# Mutating a minibinder against a SAM-dependent methyltransferase

The target is a SAM-dependent methyltransferase.

Target sequence: MQASRKQSWSADTYDTHARFVSDLAGAVLDWLAVQEGEQVLDLGCGDGALTTELVKAGAQVTGVDASKDLLTAARKRELDVHLMDGEALEFSNRFDAVFSNAALHWMTNPQKVIAGVHKALKPGGRFVGEFGGHGNVAAIVTAMRAVAERRGGDMALAGPWFFPSPAVYADMLEAGGFAVKRIGLFPRPTPLKTGMKEWLKLFRKPFFEQFSDQSDAVLNEVEALLAPSLKDATGAWSADYVRLRFEAIKQ

Starting binder: SEYERELREIFKGKNLETLLSIAEQFLLNMGSPSSSSSSSGAAAAEFEWARAMKKVLYEAIEEEEEKER

The predicted pose of the binder on its target:
Amino acid sequence: MQASRKQSWSADTYDTHARFVSDLAGAVLDWLAVQEGEQVLDLGCGDGALTTELVKAGAQVTGVDASKDLLTAARKRELDVHLMDGEALEFSNRFDAVFSNAALHWMTNPQKVIAGVHKALKPGGRFVGEFGGHGNVAAIVTAMRAVAERRGGDMALAGPWFFPSPAVYADMLEAGGFAVKRIGLFPRPTPLKTGMKEWLKLFRKPFFEQFSDQSDAVLNEVEALLAPSLKDATGAWSADYVRLRFEAIKQ
Amino acid sequence: SEYERELREIFKGKNLETLLSIAEQFLLNMGSPSSSSSSSGAAAAEFEWARAMKKVLYEAIEEEEEKER
């Protein structure tokens, strides 16, 4: 039972974006286990990098995304992609599998997404995905919320995401007509080579913007709160990422 | 957009190794911001920054890959 997630990209340093996508998605692609000739929906396909991997595996892939700019790039890859909101899917009884990677935590009405996926699948079809789950960047979000509360800021800017537990998401899938085959949380702590402050400044810009000329002081305060949890004894920082991965079967 | 201009300035002059390190951090957490229906209210700025990041970062990586060829 060793479907290898070690499918290495060829040693083509020129195509480093495709290599990143393959490395990050290896485990969920193993769970999808797509077979040649299967009809697959790539939900939240973005620029089509993973969509290409599904096509290479022999699947007949339809991709959807709500971003026109990303779909322009996907169409340059000659992929079959369409502008469509994941919360308003327009398919019925069409696909052997629906696949989604790193998109579902942006879709804040998950019951609508699950209902649309259920309708899009053939009987016995599967829904396989991976996205941010419970605990994803929890230390970071908590520290940002605490500092915003003390300083009268908007705590909602600490993160807009849907990060469910396996139990909560499994209940939603079951309520939507799926049998959950497997679901779990997979911690992915990741070293931050340039440190926590640079990560915060870059990835959480709107949160710090709200504090104007105090943003550096807020940044320092958030970093100080994080050090006991996210800085090790050598001075190395990590981000506390956690992935939720699942496979569910349409009943 | 204003966020896109800021990001182009931030990424200006960064080498491929640095841009890929940034992409790794971004992709592990953010992914592809793919739903317009979720961009209203207090979270709108976060969605807009994430969309701009994805676009500009990929453009910068593509440019640096071409230079290293």

All structures and binding outcomes here are computed predictions, with no affinity measurements behind them.

## Design 1: Q25H+S34G

Q25H+S34G is expected to be a stronger binder than the start and becomes the reference for comparison. In binder helix 2, Q25 hydrogen-bonds to target Y241 and the P191 backbone and rests against F203. H25 keeps a bond to Y241 and lays its ring against target T190, W199, F203 and Y241. Loop position 34 only grazes the target with either residue. The broader packing of histidine is a plausible cause, though neither mutation is tested alone.

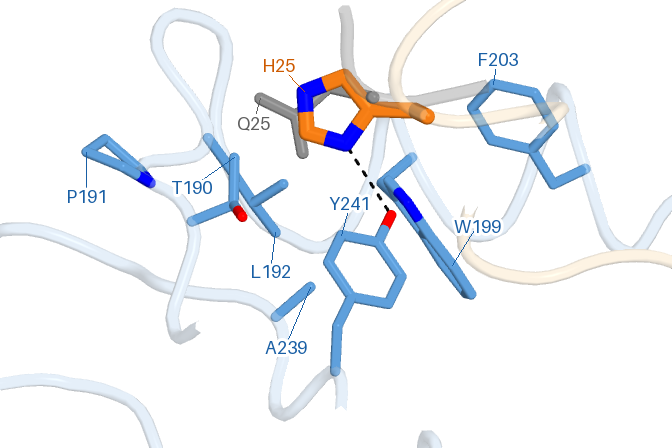
Q25H among target T190, W199, F203 and Y241, with the old side chain gray, the new one orange and target residues blue. Only one of the repeated predictions is pictured each time, with dashes for its possible hydrogen bonds; the discussion ignores those that don't recur across predictions.

## Design 2: S21D+N29L+S35A

S21D+N29L+S35A scores above the reference and replaces it. In helix 2, leucine takes over from polar N29, reaching target V137, W161, W199 and F203, a hydrophobic pocket that should suit it. Neither serine had a steady partner. Now D21 forms a salt bridge with target K193, while A35 in the loop meets target A103 and M107 and makes a backbone hydrogen bond with G86. Any of these could contribute.

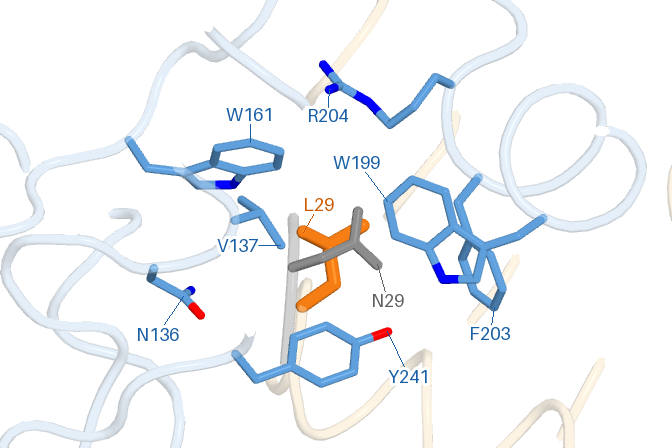
N29L with target V137, W161, W199 and F203.

## Design 3: S32N+A45Q

S32N+A45Q scores level with the reference and is not kept. In the loop, N32 preserves serine's bonds to the target G44 and A102 backbones but loses the one to D65. In helix 3, Q45 still lies against target P206 and adds a hydrogen bond to E209. The changes may cancel, or both may matter little.

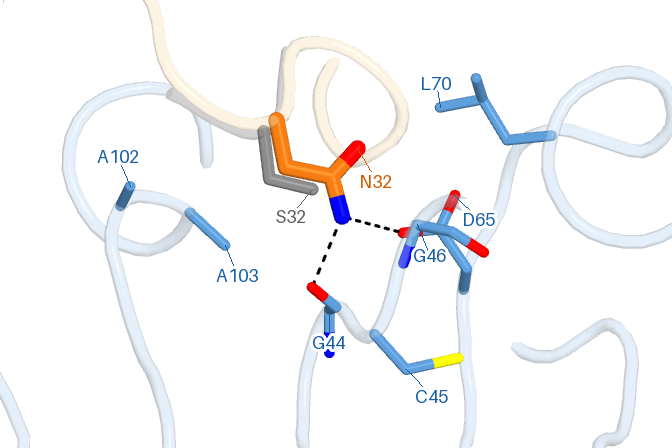
S32N beside target G44, D65 and A102.

## Design 4: M30F+A42P+A43L+F47A

With M30F+A42P+A43L+F47A, the design is expected to be a stronger binder, and it becomes the reference. At the end of helix 2, F30 retains methionine's backbone bonds to target H105 and W106 and its packing against W106 and F203, and adds W161. In helix 3, P42 extends from target L157 to A156 and P160, and L43 settles against W106 and P160, which alanine hardly reached. A47 still touches W106 despite its smaller size. Together they probably fit this aromatic surface more closely.

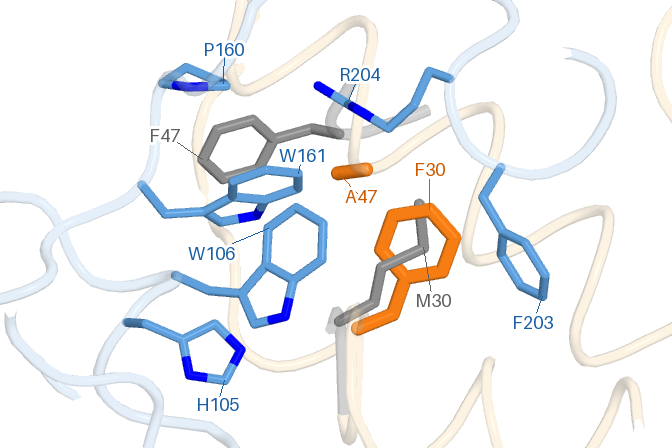
M30F and F47A around target W106, W161 and F203.

## Design 5: G34R+W49D+M53V

G34R+W49D+M53V falls below the reference and is dropped. R34 gains a salt bridge to target D85 but gives up glycine's backbone bonds with A66 and S67. In helix 3, D49 pairs with target K205, losing tryptophan's packing on L202, K205 and P206 and its bond to the L202 backbone. V53 scarcely reaches target L202 and F203, which methionine covered. New charge pairs apparently cannot repay these losses.

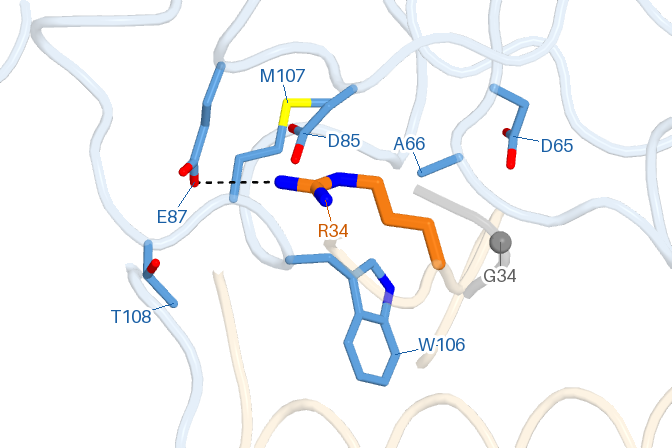
G34R near target A66, D85 and W106.

## Design 6: Y3D+H25M+L43F+E62Q

Y3D+H25M+L43F+E62Q scores far below the reference, which stands. M25 stays among target L192, W199 and F203 but lacks histidine's side-chain hydrogen bonds, a likely cost. In helix 1, D3 trades tyrosine's bond to target E209 for a salt bridge with K205. F43 shifts from target W106 toward W161, and Q62 loses hold of target T13.

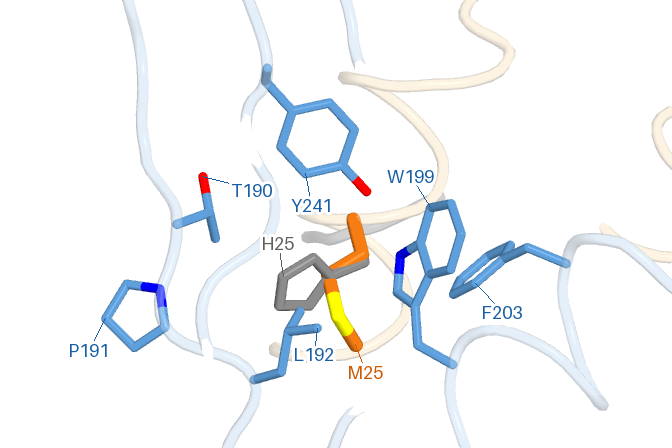
H25M with target P191, W199, F203 and Y241.

## Design 7: L7K+F11L+E24A+A35V

L7K+F11L+E24A+A35V is expected to be a much weaker binder and is set aside. The smaller L11 and A24 largely withdraw from target L202 and F20, respectively, while position 7 remains marginal. V35 moves from target A103 to W106, and binder S32 loses its contacts with target G44 and A103. The branched valine may unsettle the loop, adding to the lost packing.

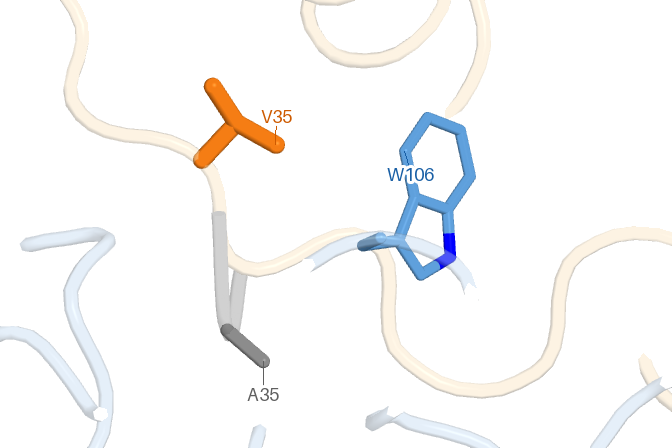
A35V beside target W106, with the old binder laid onto the new pose.

## Design 8: E6F+A47V

E6F+A47V lands far below the reference and is discarded. F6 lies against target K205 but cannot make glutamate's salt bridge. V47 touches target W106 as alanine did, while binder S36 loses W106 and binder H25 loses W199. The missing charge pair or crowding near W106 could be responsible.

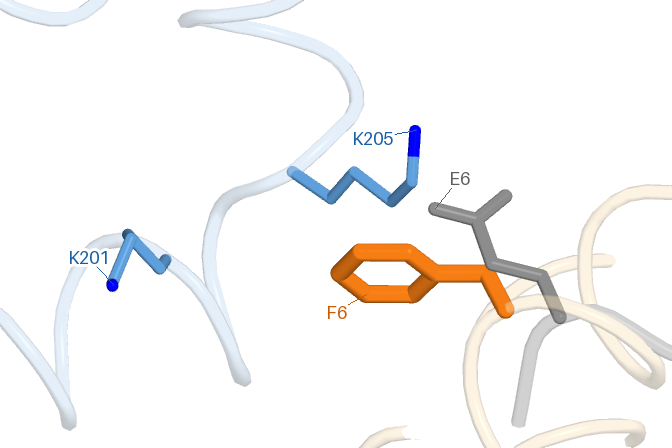
E6F next to target K201 and K205.

## Design 9: H25F+L29I

H25F+L29I is expected to be a weaker binder, so the reference holds. F25 retains packing with target L192 and F203 but cannot hydrogen-bond to P191 or Y241. I29, branched closer to its backbone, no longer reaches target V137. As with H25M, the result suggests that hydrophobic bulk is not enough at position 25, although L29I may share the cost.

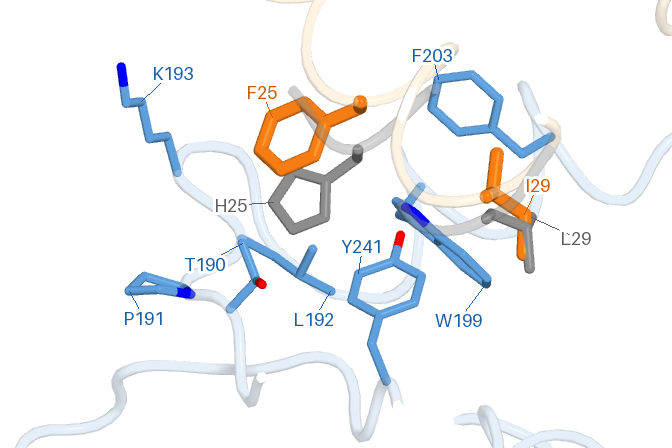
H25F and L29I among target P191, W199, F203 and Y241.

## Design 10: L20I+K54I

L20I+K54I leaves the predicted binding about the same and is not adopted. I20 sits more firmly against target F20 than leucine did. In helix 3, I54 loses lysine's salt bridge to target D47 and only brushes L70. That bridge seems dispensable, unless the added packing offsets it.

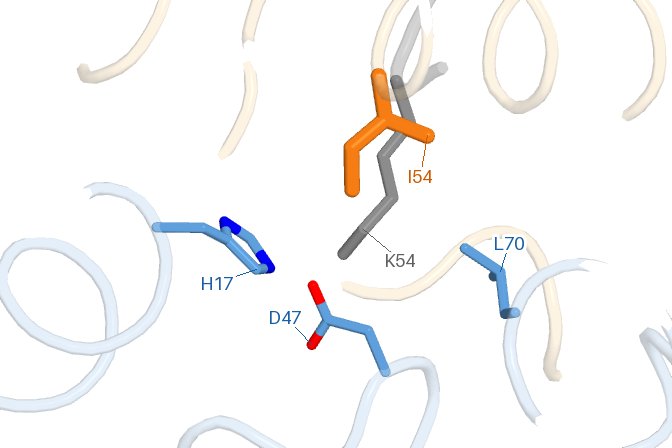
K54I near target H17, D47 and L70.

## Design 11: L20M+L28H+S37R+E46W

L20M+L28H+S37R+E46W scores far below the reference and is abandoned. No reliable binding pose emerges, so the new contacts are unknown. In the reference, L20 grazes target F20, L28 rests on T190 and Y241, S37 bonds to D85, and E46 pairs with R204 amid W106, P160 and W161. Tryptophan removes that charge and may be too large, but the cause cannot be assigned.

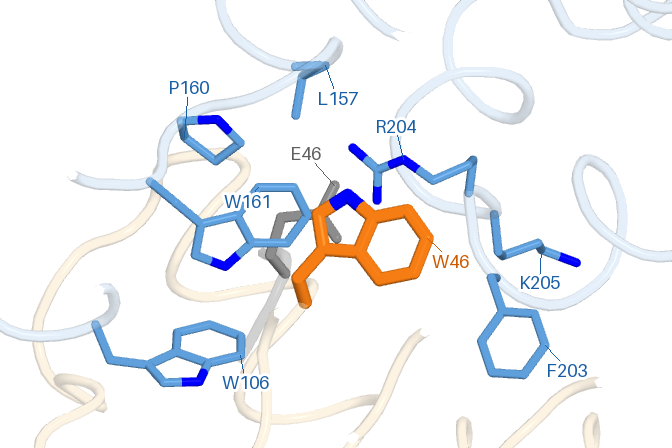
E46W near target W106, W161 and R204, with the variant laid onto the earlier design's pose.

## Design 12: E24V+L27V

E24V+L27V ties with the reference, which stays. V24 meets target F20 just as glutamate did. V27 keeps target F20 and L24 but falls short of V21. This side of helix 2 appears to accept shorter side chains while they still reach F20.

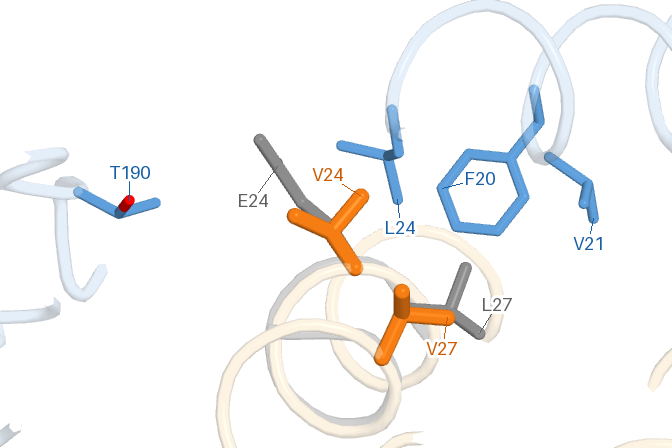
E24V and L27V facing target F20, V21 and L24.

## Design 13: E24N+L28M+S32N+E62D

E24N+L28M+S32N+E62D is expected to bind about as well as the reference and is not retained. N24 keeps target F20, and N32 again holds the G44 and A102 backbones. M28 stays on target Y241, exchanging T190 and a backbone bond to R243 for R188. D62 adds a hydrogen bond to target T13. With the main partners preserved, these swaps appear tolerated.

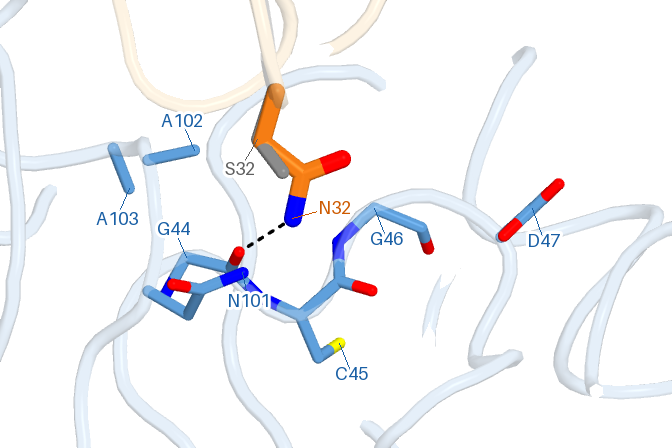
S32N beside target G44, A102 and A103.

## Design 14: L7Y+F30D

L7Y+F30D is expected to be a far weaker binder and goes no further. The pose shifts. Y7 gains packing on target L202 and K205 and a bond to the L202 backbone. D30, however, leaves target W106, W161 and F203 and loses its backbone bonds to H105 and W106, contacting A102 and G132 instead. A charge in an aromatic pocket that accepts methionine or phenylalanine is the likelier problem.

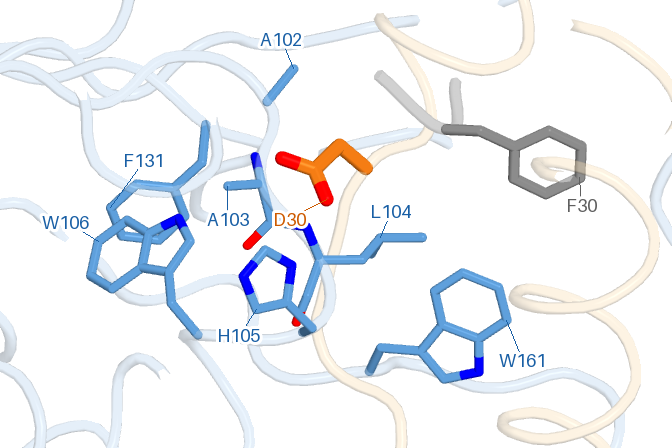
F30D with target A102, H105, W106 and W161.

## Design 15: D21E+F26L+Y58E

D21E+F26L+Y58E comes in far below the reference and is dropped. E21 and L26 keep their respective target partners, K193 and F203. In helix 3, E58 replaces tyrosine's packing against target H17 with a hydrogen bond and brings a negative charge near D47. Repulsion may contribute, as may the smaller side chain at position 26.

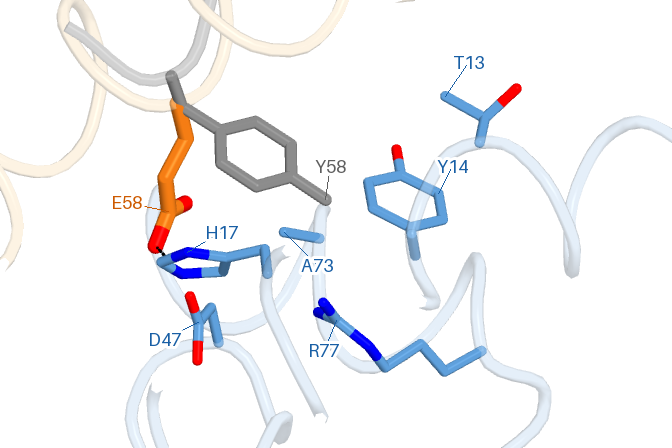
Y58E near target H17 and D47.

## Design 16: L20A+D21R

L20A+D21R scores about even with the reference and is not carried forward. A20 contacts target F20, and R21 lies along target K193 as aspartate did. The D21 salt bridge seen in design 2 is already absent from the reference, which may explain why reversing the charge is tolerated.

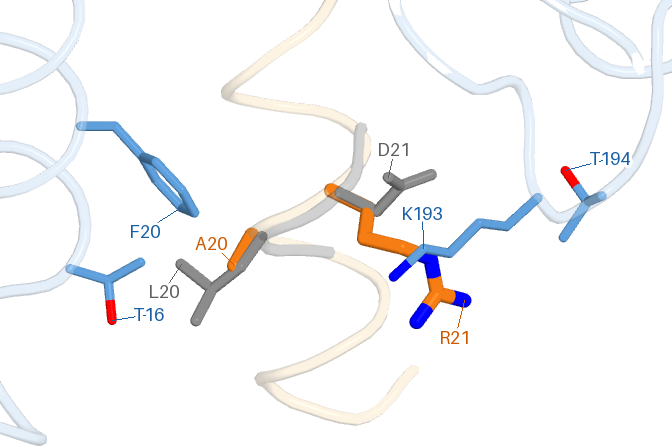
L20A and D21R by target F20 and K193.

## Design 17: E6S+E46R

For E6S+E46R, the prediction is a weaker binder, and the reference remains. S6 loses the salt bridge to target K205. R46 keeps target W106 and W161 but loses P160, P206 and the bridge to R204. Both glutamates face positive target residues, so lost charge pairing is a reasonable explanation, consistent with the designs containing E6F and E46W.

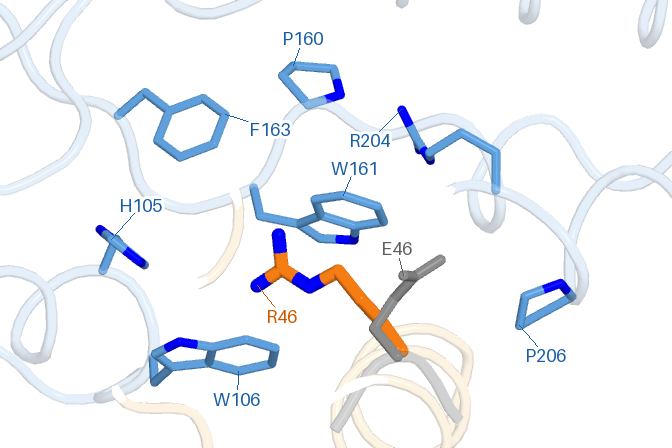
E46R among target W106, W161 and R204.

## Design 18: F11Y+F26K+L28I+P42L

F11Y+F26K+L28I+P42L scores far below the reference and is discarded. Y11 keeps target L202, I28 keeps T190 and Y241, and K26 still touches F203, while L42 loses P160. These modest contact changes do not explain so large a drop. Placing lysine's charge beside hydrophobic F203 is one possible cost.

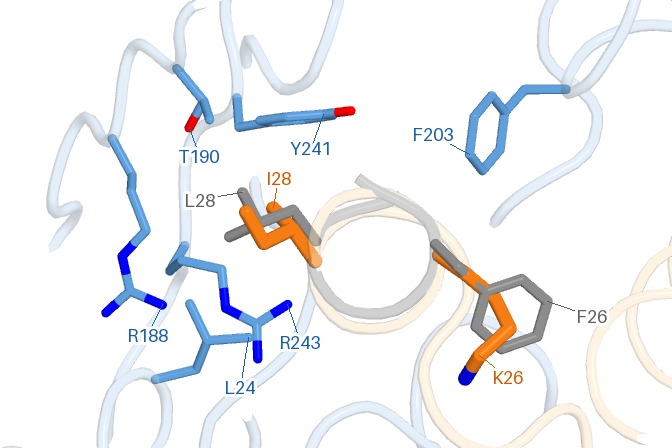
F26K and L28I with target T190, F203 and Y241.

## What the predictions favor

Design 4 is the best overall and is expected to be a much stronger binder than the start. It accumulates S21D+Q25H+N29L+M30F+S34G+S35A+A42P+A43L+F47A.

Final binder: SEYERELREIFKGKNLETLLDIAEHFLLLFGSPGASSSSSGPLAAEAEWARAMKKVLYEAIEEEEEKER

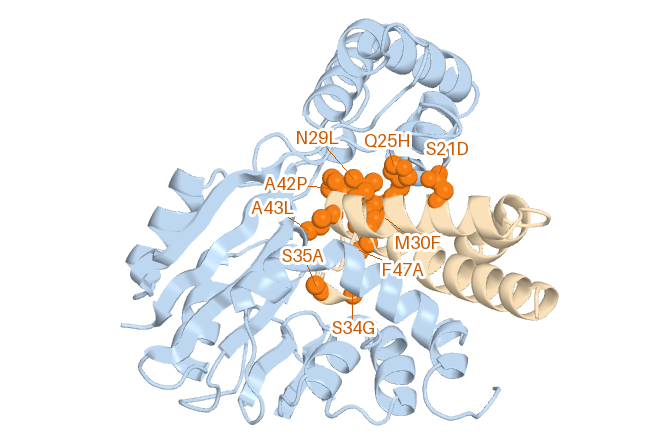
The final complex, with the target pale blue, the binder pale orange and side chains that differ from the start as orange spheres.

Because mutations come in groups, preferences at single positions are inferences. The predictions favor an interface centered on the end of binder helix 2. Histidine at 25 combines ring packing with hydrogen bonds to target P191 and Y241. Leucine at 29 and phenylalanine at 26 and 30 fit the hydrophobic surface formed by target V137, W106, W161, W199 and F203.

Around this core, the favored binder has small loop residues, G34 and A35, and places P42, L43 and A47 over the target W106 and P160 patch. Large hydrophobic side chains at 11, 49 and 53 cover target L202, and Y58 rests on H17. Glutamates at 6 and 46 pair with target K205 and R204. Binder positions 20, 21, 24, 27, 32, 45 and 54 each accept a substitution with little net change.

The predictions argue against charges at binder positions 26 and 30, purely hydrophobic replacements for H25, bulkier residues at 34 and 35, and an acid near target D47. They also disfavor removing the glutamates at 6 and 46 or trading broad hydrophobic contact for a salt bridge.